User: The target is a PhzF family phenazine biosynthesis protein from Actinomycetes.

Target sequence: MRRPTAREIGLVLPALGLGHETPAPGARVASAGRPRLLVPIAARPALDALVPDFDRLRAACDELGLLGAYVHTPPTGEGHLAARLFAPSIGVPEDIANANSTACLAAHLAGHGVTEIAVDMGDALGAPSTITATARQDAVGPAVRVGGTAAVGRTVALPRT

Starting binder: MSNYKLTEEDKRLIRDFVEGKSSSFRDLLRKMGVDLEDIDIMVLEFEFPDGTKYYLNIGGESFEIDEKIFERLIKS

The two are predicted to dock like this:
Amino acid sequence: MRRPTAREIGLVLPALGLGHETPAPGARVASAGRPRLLVPIAARPALDALVPDFDRLRAACDELGLLGAYVHTPPTGEGHLAARLFAPSIGVPEDIANANSTACLAAHLAGHGVTEIAVDMGDALGAPSTITATARQDAVGPAVRVGGTAAVGRTVALPRT
Amino acid sequence: MSNYKLTEEDKRLIRDFVEGKSSSFRDLLRKMGVDLEDIDIMVLEFEFPDGTKYYLNIGGESFEIDEKIFERLIKS
Repeated sequence: MRRPTAREIGLVLPALGLGHETPAPGARVASAGRPRLLVPIAARPALDALVPDFDRLRAACDELGLLGAYVHTPPTGEGHLAARLFAPSIGVPEDIANANSTACLAAHLAGHGVTEIAVDMGDALGAPSTITATARQDAVGPAVRVGGTAAVGRTVALPRT
Repeated sequence: MSNYKLTEEDKRLIRDFVEGKSSSFRDLLRKMGVDLEDIDIMVLEFEFPDGTKYYLNIGGESFEIDEKIFERLIKS
């Protein structure tokens, strides 16, 4: 896990509609397979209002070698937050729910003392879900347990496109 | 810290370890020529509705592992 470069911020944030003046001091590049940009956003209304330029975001992510951008609110005192994953480079303009990106966030937040999170994803696509994650440090590195609701399309709900 | 990038030989060694064809995780790191502190490692347990799956994320790549390998990793 590393800090993003100025170029990564300067290409990705405008494509998300956040503008270059939006501070990203908490942004991180994290890998679970391909790397992705974890982007903090101040509150749920700002997250819900995002309408990324997907062609611009795809071009930025292709140039930078990024899967996409995982935009998330700060956790509440109970560890609850919301997130949206935009990954147009892999043909997924917005993913309903993403366990690997949520695991990356959980590992990051555990370094700051937040070891249990519950992340709402998919509301913008009409397929709300909650992904839970717990993180701890083990002998070989961070260990993350990820659970969630069946609304991610494995049991009772059909995936949306 | 480390941004060690896996080579194709590294990926082959990791697949052999995951498949139980090699000895230990310490031996894997030795064959790759890396120290534990120089490579990014994350061990994942995913609770899906149709069962639990385990992964080793190492050097920015993800490898599915079975429960036995997972238990060996968290005990070492």

Reply: All structures and binding effects here are inferred by computation rather than observed.

User: The binder's E61, in strand 3, has no reliable contacts because the starting pose is uncertain. Is E61->D predicted to disrupt association?

Reply: No, predicted association is about the same. The shorter acid leaves the pose unresolved, so the starting binder remains the template, our best design so far.

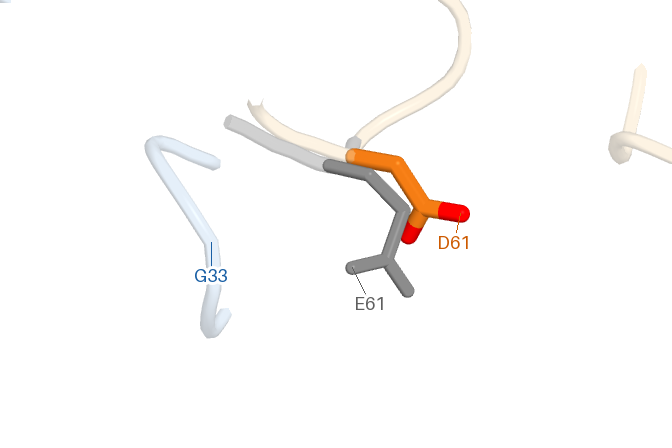
E61->D near target G33, with the old side chain gray, the new one orange and target residues blue. Dashes in these pictures mark polar contacts in a single prediction; the text follows the consensus of the predictions, so the two can differ.

User: Loop residue M1 and strand 1's V43 also lack reliable contacts. Would M1->S with V43->I be worth keeping?

Reply: Yes, predicted binding improves, and both enter the template. A pose emerges: I43 rests on target V140 and A143 and forms backbone hydrogen bonds with P142 and V144, while S1 grazes target M1 and R2. The extra nonpolar bulk may anchor a strand pairing, though neither swap is isolated.

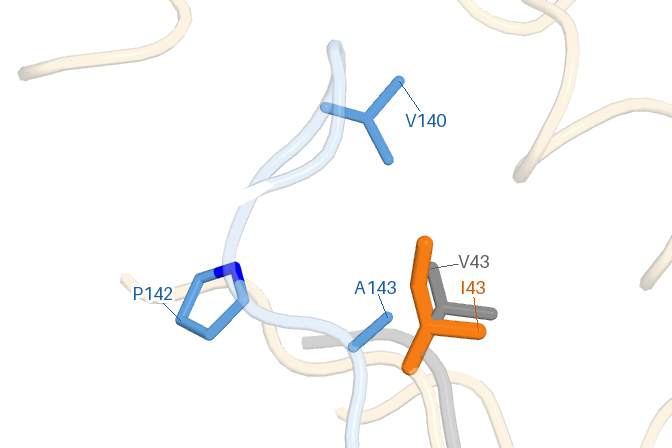
V43->I with target V140, P142 and A143.

User: L44, in strand 1, rests on target V144. Is predicted binding better after L44->M, or not?

Reply: Not better; essentially unchanged, so L44 stays. Methionine only brushes target N100, A103 and V144, and binder M42 trades target A103 for P142. The flexible chain seems to fit no better.

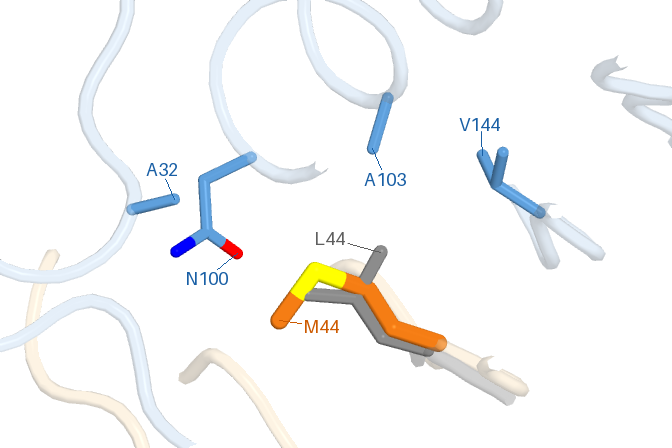
L44->M with target A32, N100, A103 and V144.

User: E45, in strand 1, pairs its backbone with target V144 and V146 and leans on R145. Briefly, what is the expected effect of E45->D?

Reply: It is expected to diminish binding, so E45 stays. Aspartate keeps those contacts and adds a salt bridge and a hydrogen bond to target R145, so the contacts don't explain the decline.

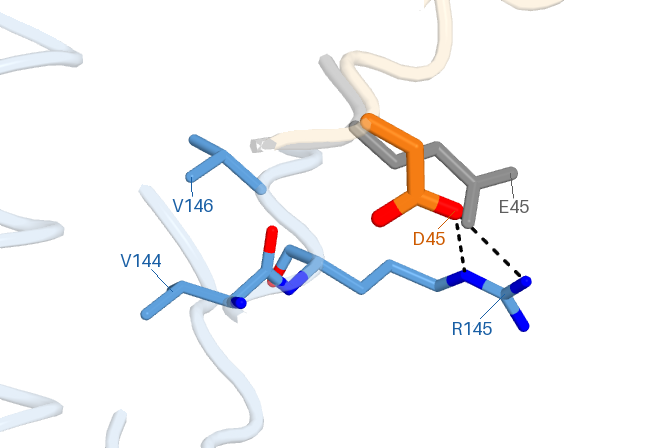
E45->D with target V144, R145 and V146.

User: Loop residue I41 touches target V140. True or false: I41->P would outperform the template in predicted binding.

Reply: True, and it is carried forward. Proline still touches target V140, and binder M42 shifts from target A103 to P142. That shift brought no gain with L44->M, so the benefit may come from proline stiffening the approach to strand 1.

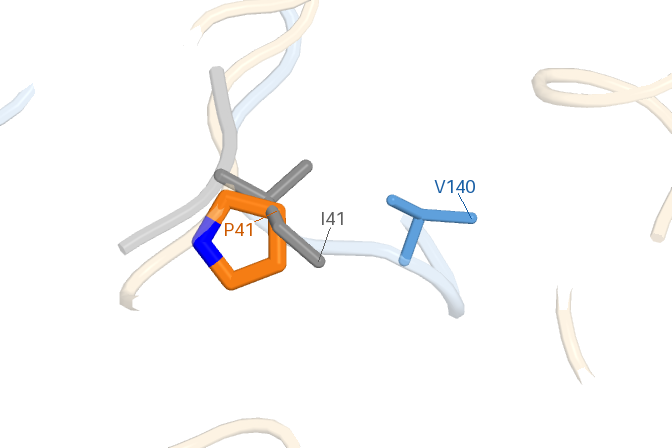
I41->P with target V140.

User: S2, in the opening loop, grazes target R2. Does S2->E disrupt the modelled association?

Reply: Yes, modelled association weakens, and S2 stays. Despite its opposite charge, glutamate also just grazes target R2. The contacts offer no clear cause.

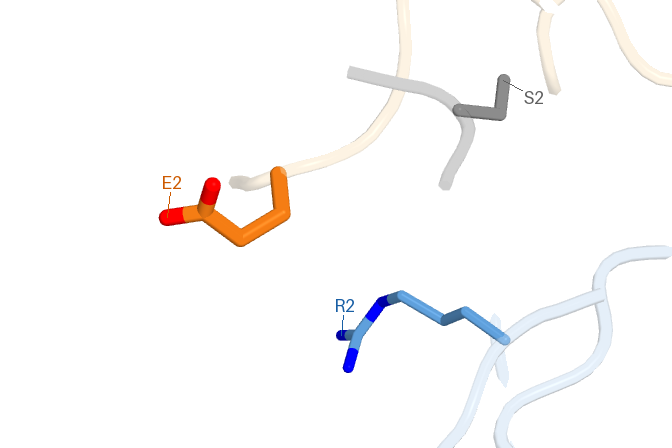
S2->E near target R2, with the old binder laid onto the new pose.

User: F25, in helix 2, contacts target V140, and L44 contacts target V144. Would F25->Q with L44->I be worth adopting?

Reply: No, predicted binding falls sharply, and both are dropped. No reliable pose remains. Glutamine may be too polar for target V140, or isoleucine's branching may fit poorly; their effects can't be separated.

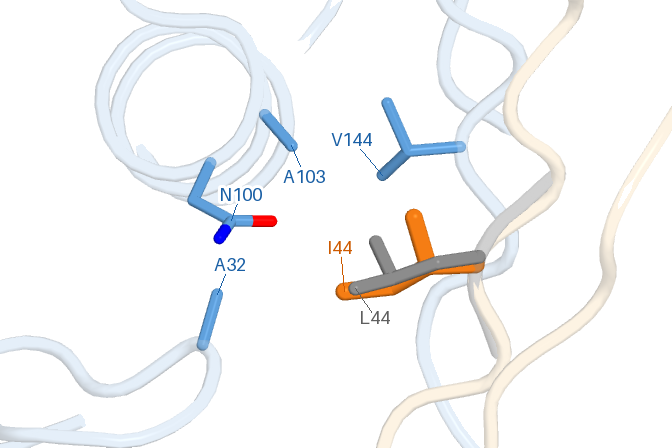
L44->I laid onto the template's pose, with target A32, N100, A103 and V144.

User: N57, in strand 2, sits against target A32. Is predicted binding better after N57->F, or not?

Reply: It's much worse, so N57 stays. The pose becomes uncertain, perhaps because a large ring cannot fit against this target loop.

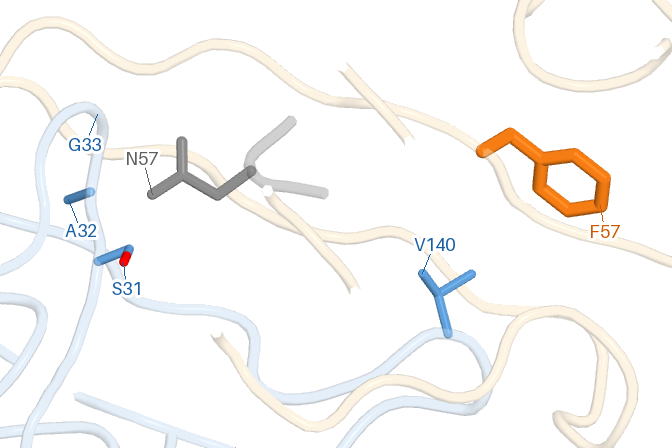
N57->F laid onto the template's pose, with target S31, A32, G33 and V140.

User: E45 pairs with target V144 and V146 and, in the current template, forms a salt bridge with R145. What should I expect from E45->Y?

Reply: Much weaker predicted binding, so it is discarded. Tyrosine keeps the pairing and lies on target V144 and R145, but the salt bridge goes. Binder F46 loses target N100 and binder E47 its backbone bond to target V146, although binder S1 settles against target R2. Since aspartate also fared worse, both glutamate's reach and its charge probably matter.

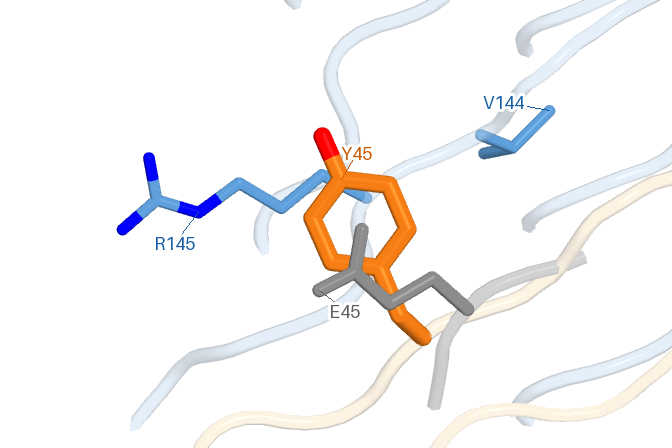
E45->Y with target V144 and R145.

User: E47, in strand 1, has a backbone hydrogen bond to target V146. True or false: E47->D is predicted to beat the template.

Reply: True, and D47 joins the template. It keeps that bond and now rests on target R145, while binder F48 gains target G147. The shorter acid may sit more snugly beside the arginine.

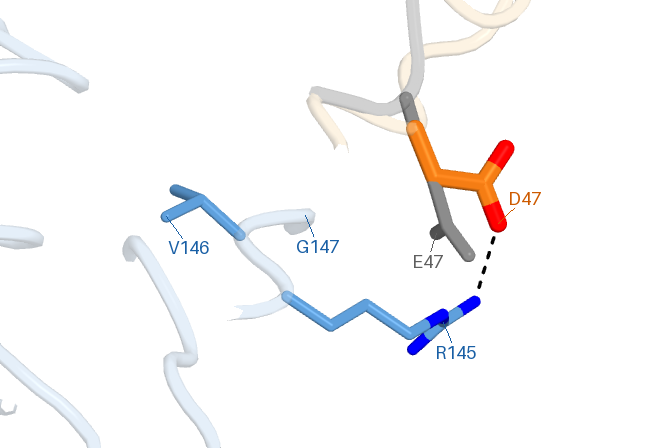
E47->D with target R145, V146 and G147.

User: In strand 1, L44 touches target V144, and F48 touches target A99, V146, G147 and V156. Is L44->Y with F48->N predicted to disrupt association?

Reply: Yes, severely, and neither is kept. The binder has no dependable pose. Asparagine may leave a nonpolar patch uncovered, or tyrosine may crowd the interface, but neither is tested alone.

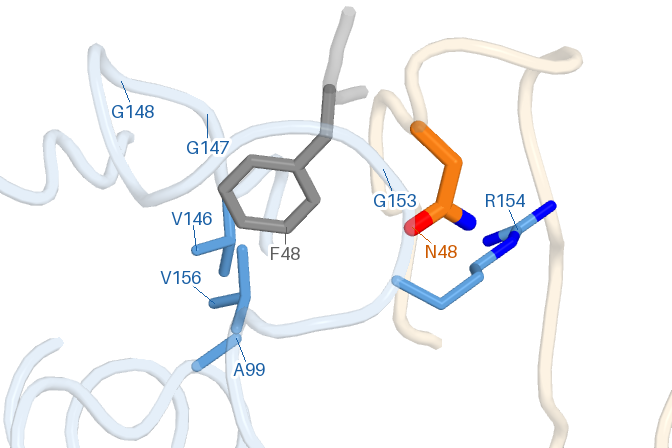
F48->N laid onto the template's pose, with target A99, V146, G147 and V156.

User: S62, in strand 3, just brushes target G33. Would S62->I be worth keeping?

Reply: Yes, predicted binding improves, and the template takes it. Isoleucine nestles against target A32 and G33, and binder N57 gains a hydrogen bond to that glycine's backbone. Covering this loop apparently outweighs binder L44 losing target V144 and binder F48 losing target A99 and G147.

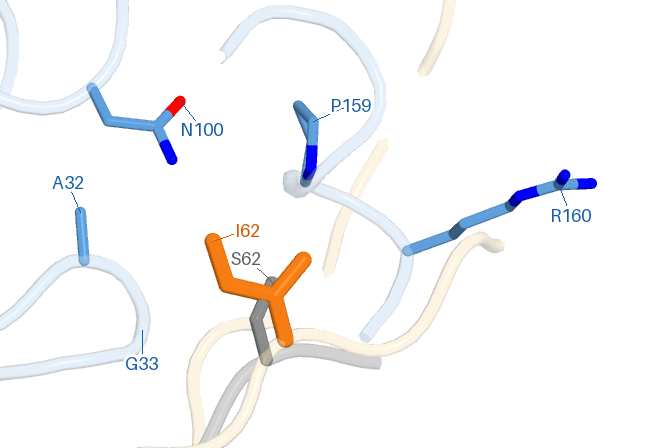
S62->I with target A32, G33, N100, P159 and R160.

User: D47 now has a salt bridge to target R145 as well as its backbone bond to V146. Is predicted binding better after D47->L, or not?

Reply: It's far worse, so D47 stays. No trustworthy pose emerges. Leucine cannot pair with the arginine's charge, which plausibly helps hold the strand in place.

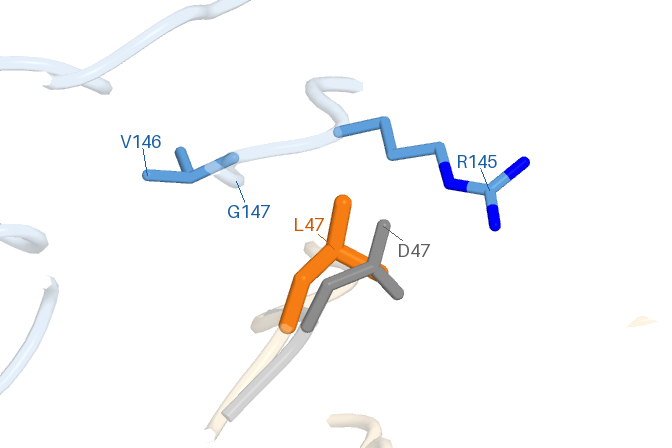
D47->L laid onto the template's pose, with target R145, V146 and G147.

User: I62 covers target A32 and G33, and nearby E64 grazes target R160. In short, what is expected of I62->S with E64->R?

Reply: Weaker predicted binding; both are dropped. Serine only skims target G33, and arginine finds no stable partner. Binder N57 loses hydrogen bonds to target S31 and G33, and binder S1 one to target M1, though binder L44 and F48 regain packing. Undoing the earlier gain at 62 could account for this, but charge repulsion from target R160 may contribute.

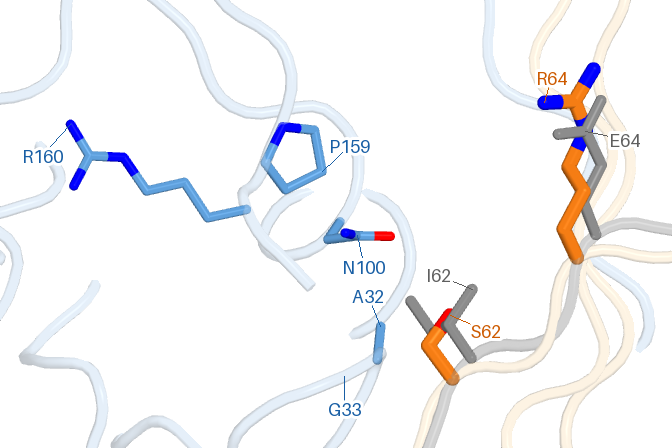
I62->S and E64->R with target A32, G33, N100, P159 and R160.

User: P41 rests on target V140. True or false: P41->Y would bind better than the template in the model.

Reply: False, it is predicted to bind far worse, and P41 stays. Yet tyrosine hydrogen-bonds to target V140's backbone and spreads over V140, G141 and P142, while binder M42 and F48 gain contacts. These additions don't explain the result; losing proline's rigidity might.

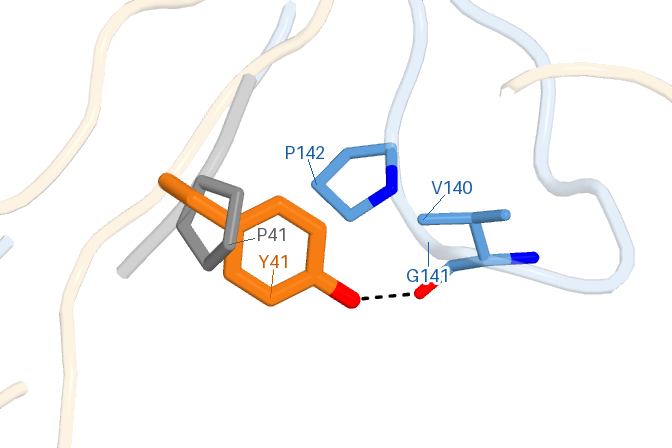
P41->Y with target V140, G141 and P142.

User: D47 engages target R145 and V146, and I62 covers target A32 and G33. Does D47->Q with I62->Y disrupt predicted association?

Reply: Yes, greatly, so the template stands. Glutamine still touches target R145 and pairs with V146, but has no salt bridge. Tyrosine contacts target A32 and P159 and hydrogen-bonds to N100, while binder F46 loses target N100 and binder N57 loses target A32. Lost charge, crowding or both could be responsible.

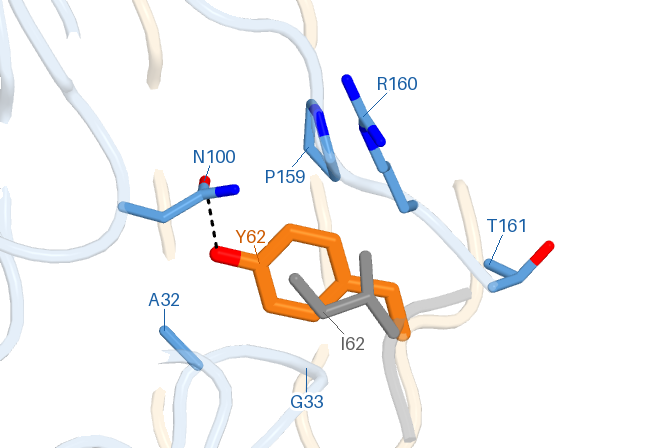
I62->Y with target A32, G33, N100, P159 and R160.

User: I43 touches target V140 and A143 and pairs with P142 and V144; D47 engages target R145 and V146. Would I43->V with D47->E be worth adopting?

Reply: No, predicted binding declines steeply, and neither is kept. The backbone pairing and salt bridge survive, but valine no longer reaches target V140, and binder S1 loses a hydrogen bond to target M1. Both swaps reverse earlier changes, and side-chain length probably matters at one or both positions.

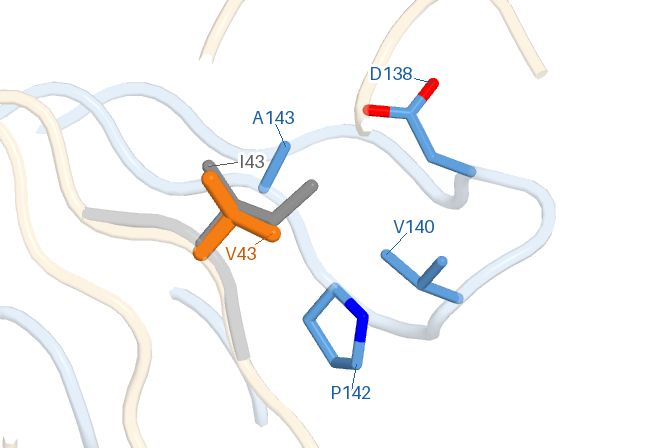
I43->V with target D138, V140, P142 and A143.

User: I62 lies against target A32 and G33. Is predicted binding better after I62->V, or not?

Reply: Not better; about the same, so I62 stays. Valine only lightly touches target A32, G33 and P159, suggesting that a smaller branched, nonpolar side chain suffices.

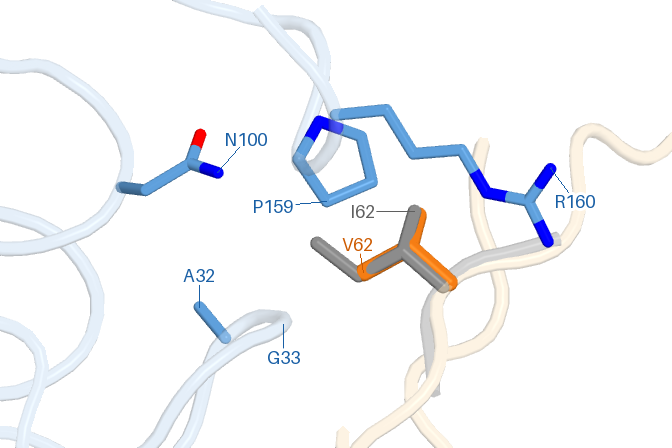
I62->V with target A32, G33, N100, P159 and R160.

User: Which design is best overall, and what does this target want?

Reply: The best carries M1->S, I41->P, V43->I, E47->D and S62->I. It has a confident modelled interface and is predicted to bind far better than the start.

Final binder: SSNYKLTEEDKRLIRDFVEGKSSSFRDLLRKMGVDLEDIDPMILEFDFPDGTKYYLNIGGEIFEIDEKIFERLIKS

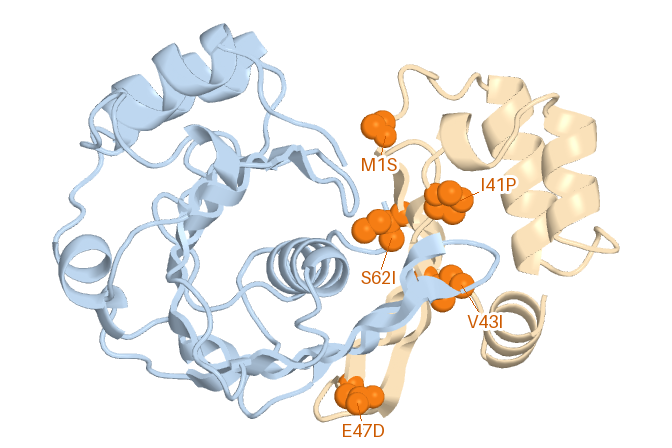
The final complex, with the target pale blue, the binder pale orange and the side chains that differ from the start as orange spheres.

The predictions favor a binder strand pairing with target P142, V144 and V146 through the backbones of positions 43, 45 and 47. Beside target R145 they favor acids of particular lengths: glutamate at 45 and aspartate at 47.

Nonpolar side chains supply most of the packing. Binder F25, L36, P41, I43 and L73 gather around target V140, binder M42 touches target A32, P142 and V144, and binder F46 covers target A99, N100 and V146. At the target's S31 to G33 loop, the predictions favor a small hydrogen-bonding asparagine at binder position 57 and isoleucine or valine at 62.

They disfavor aromatic replacements at 41, 45 and 57, uncharged ones at 47, and glutamate at 2. Polar replacements for F25 and F48 are also suspect, though they appear only alongside other swaps. Extra contacts alone do not ensure better predicted binding.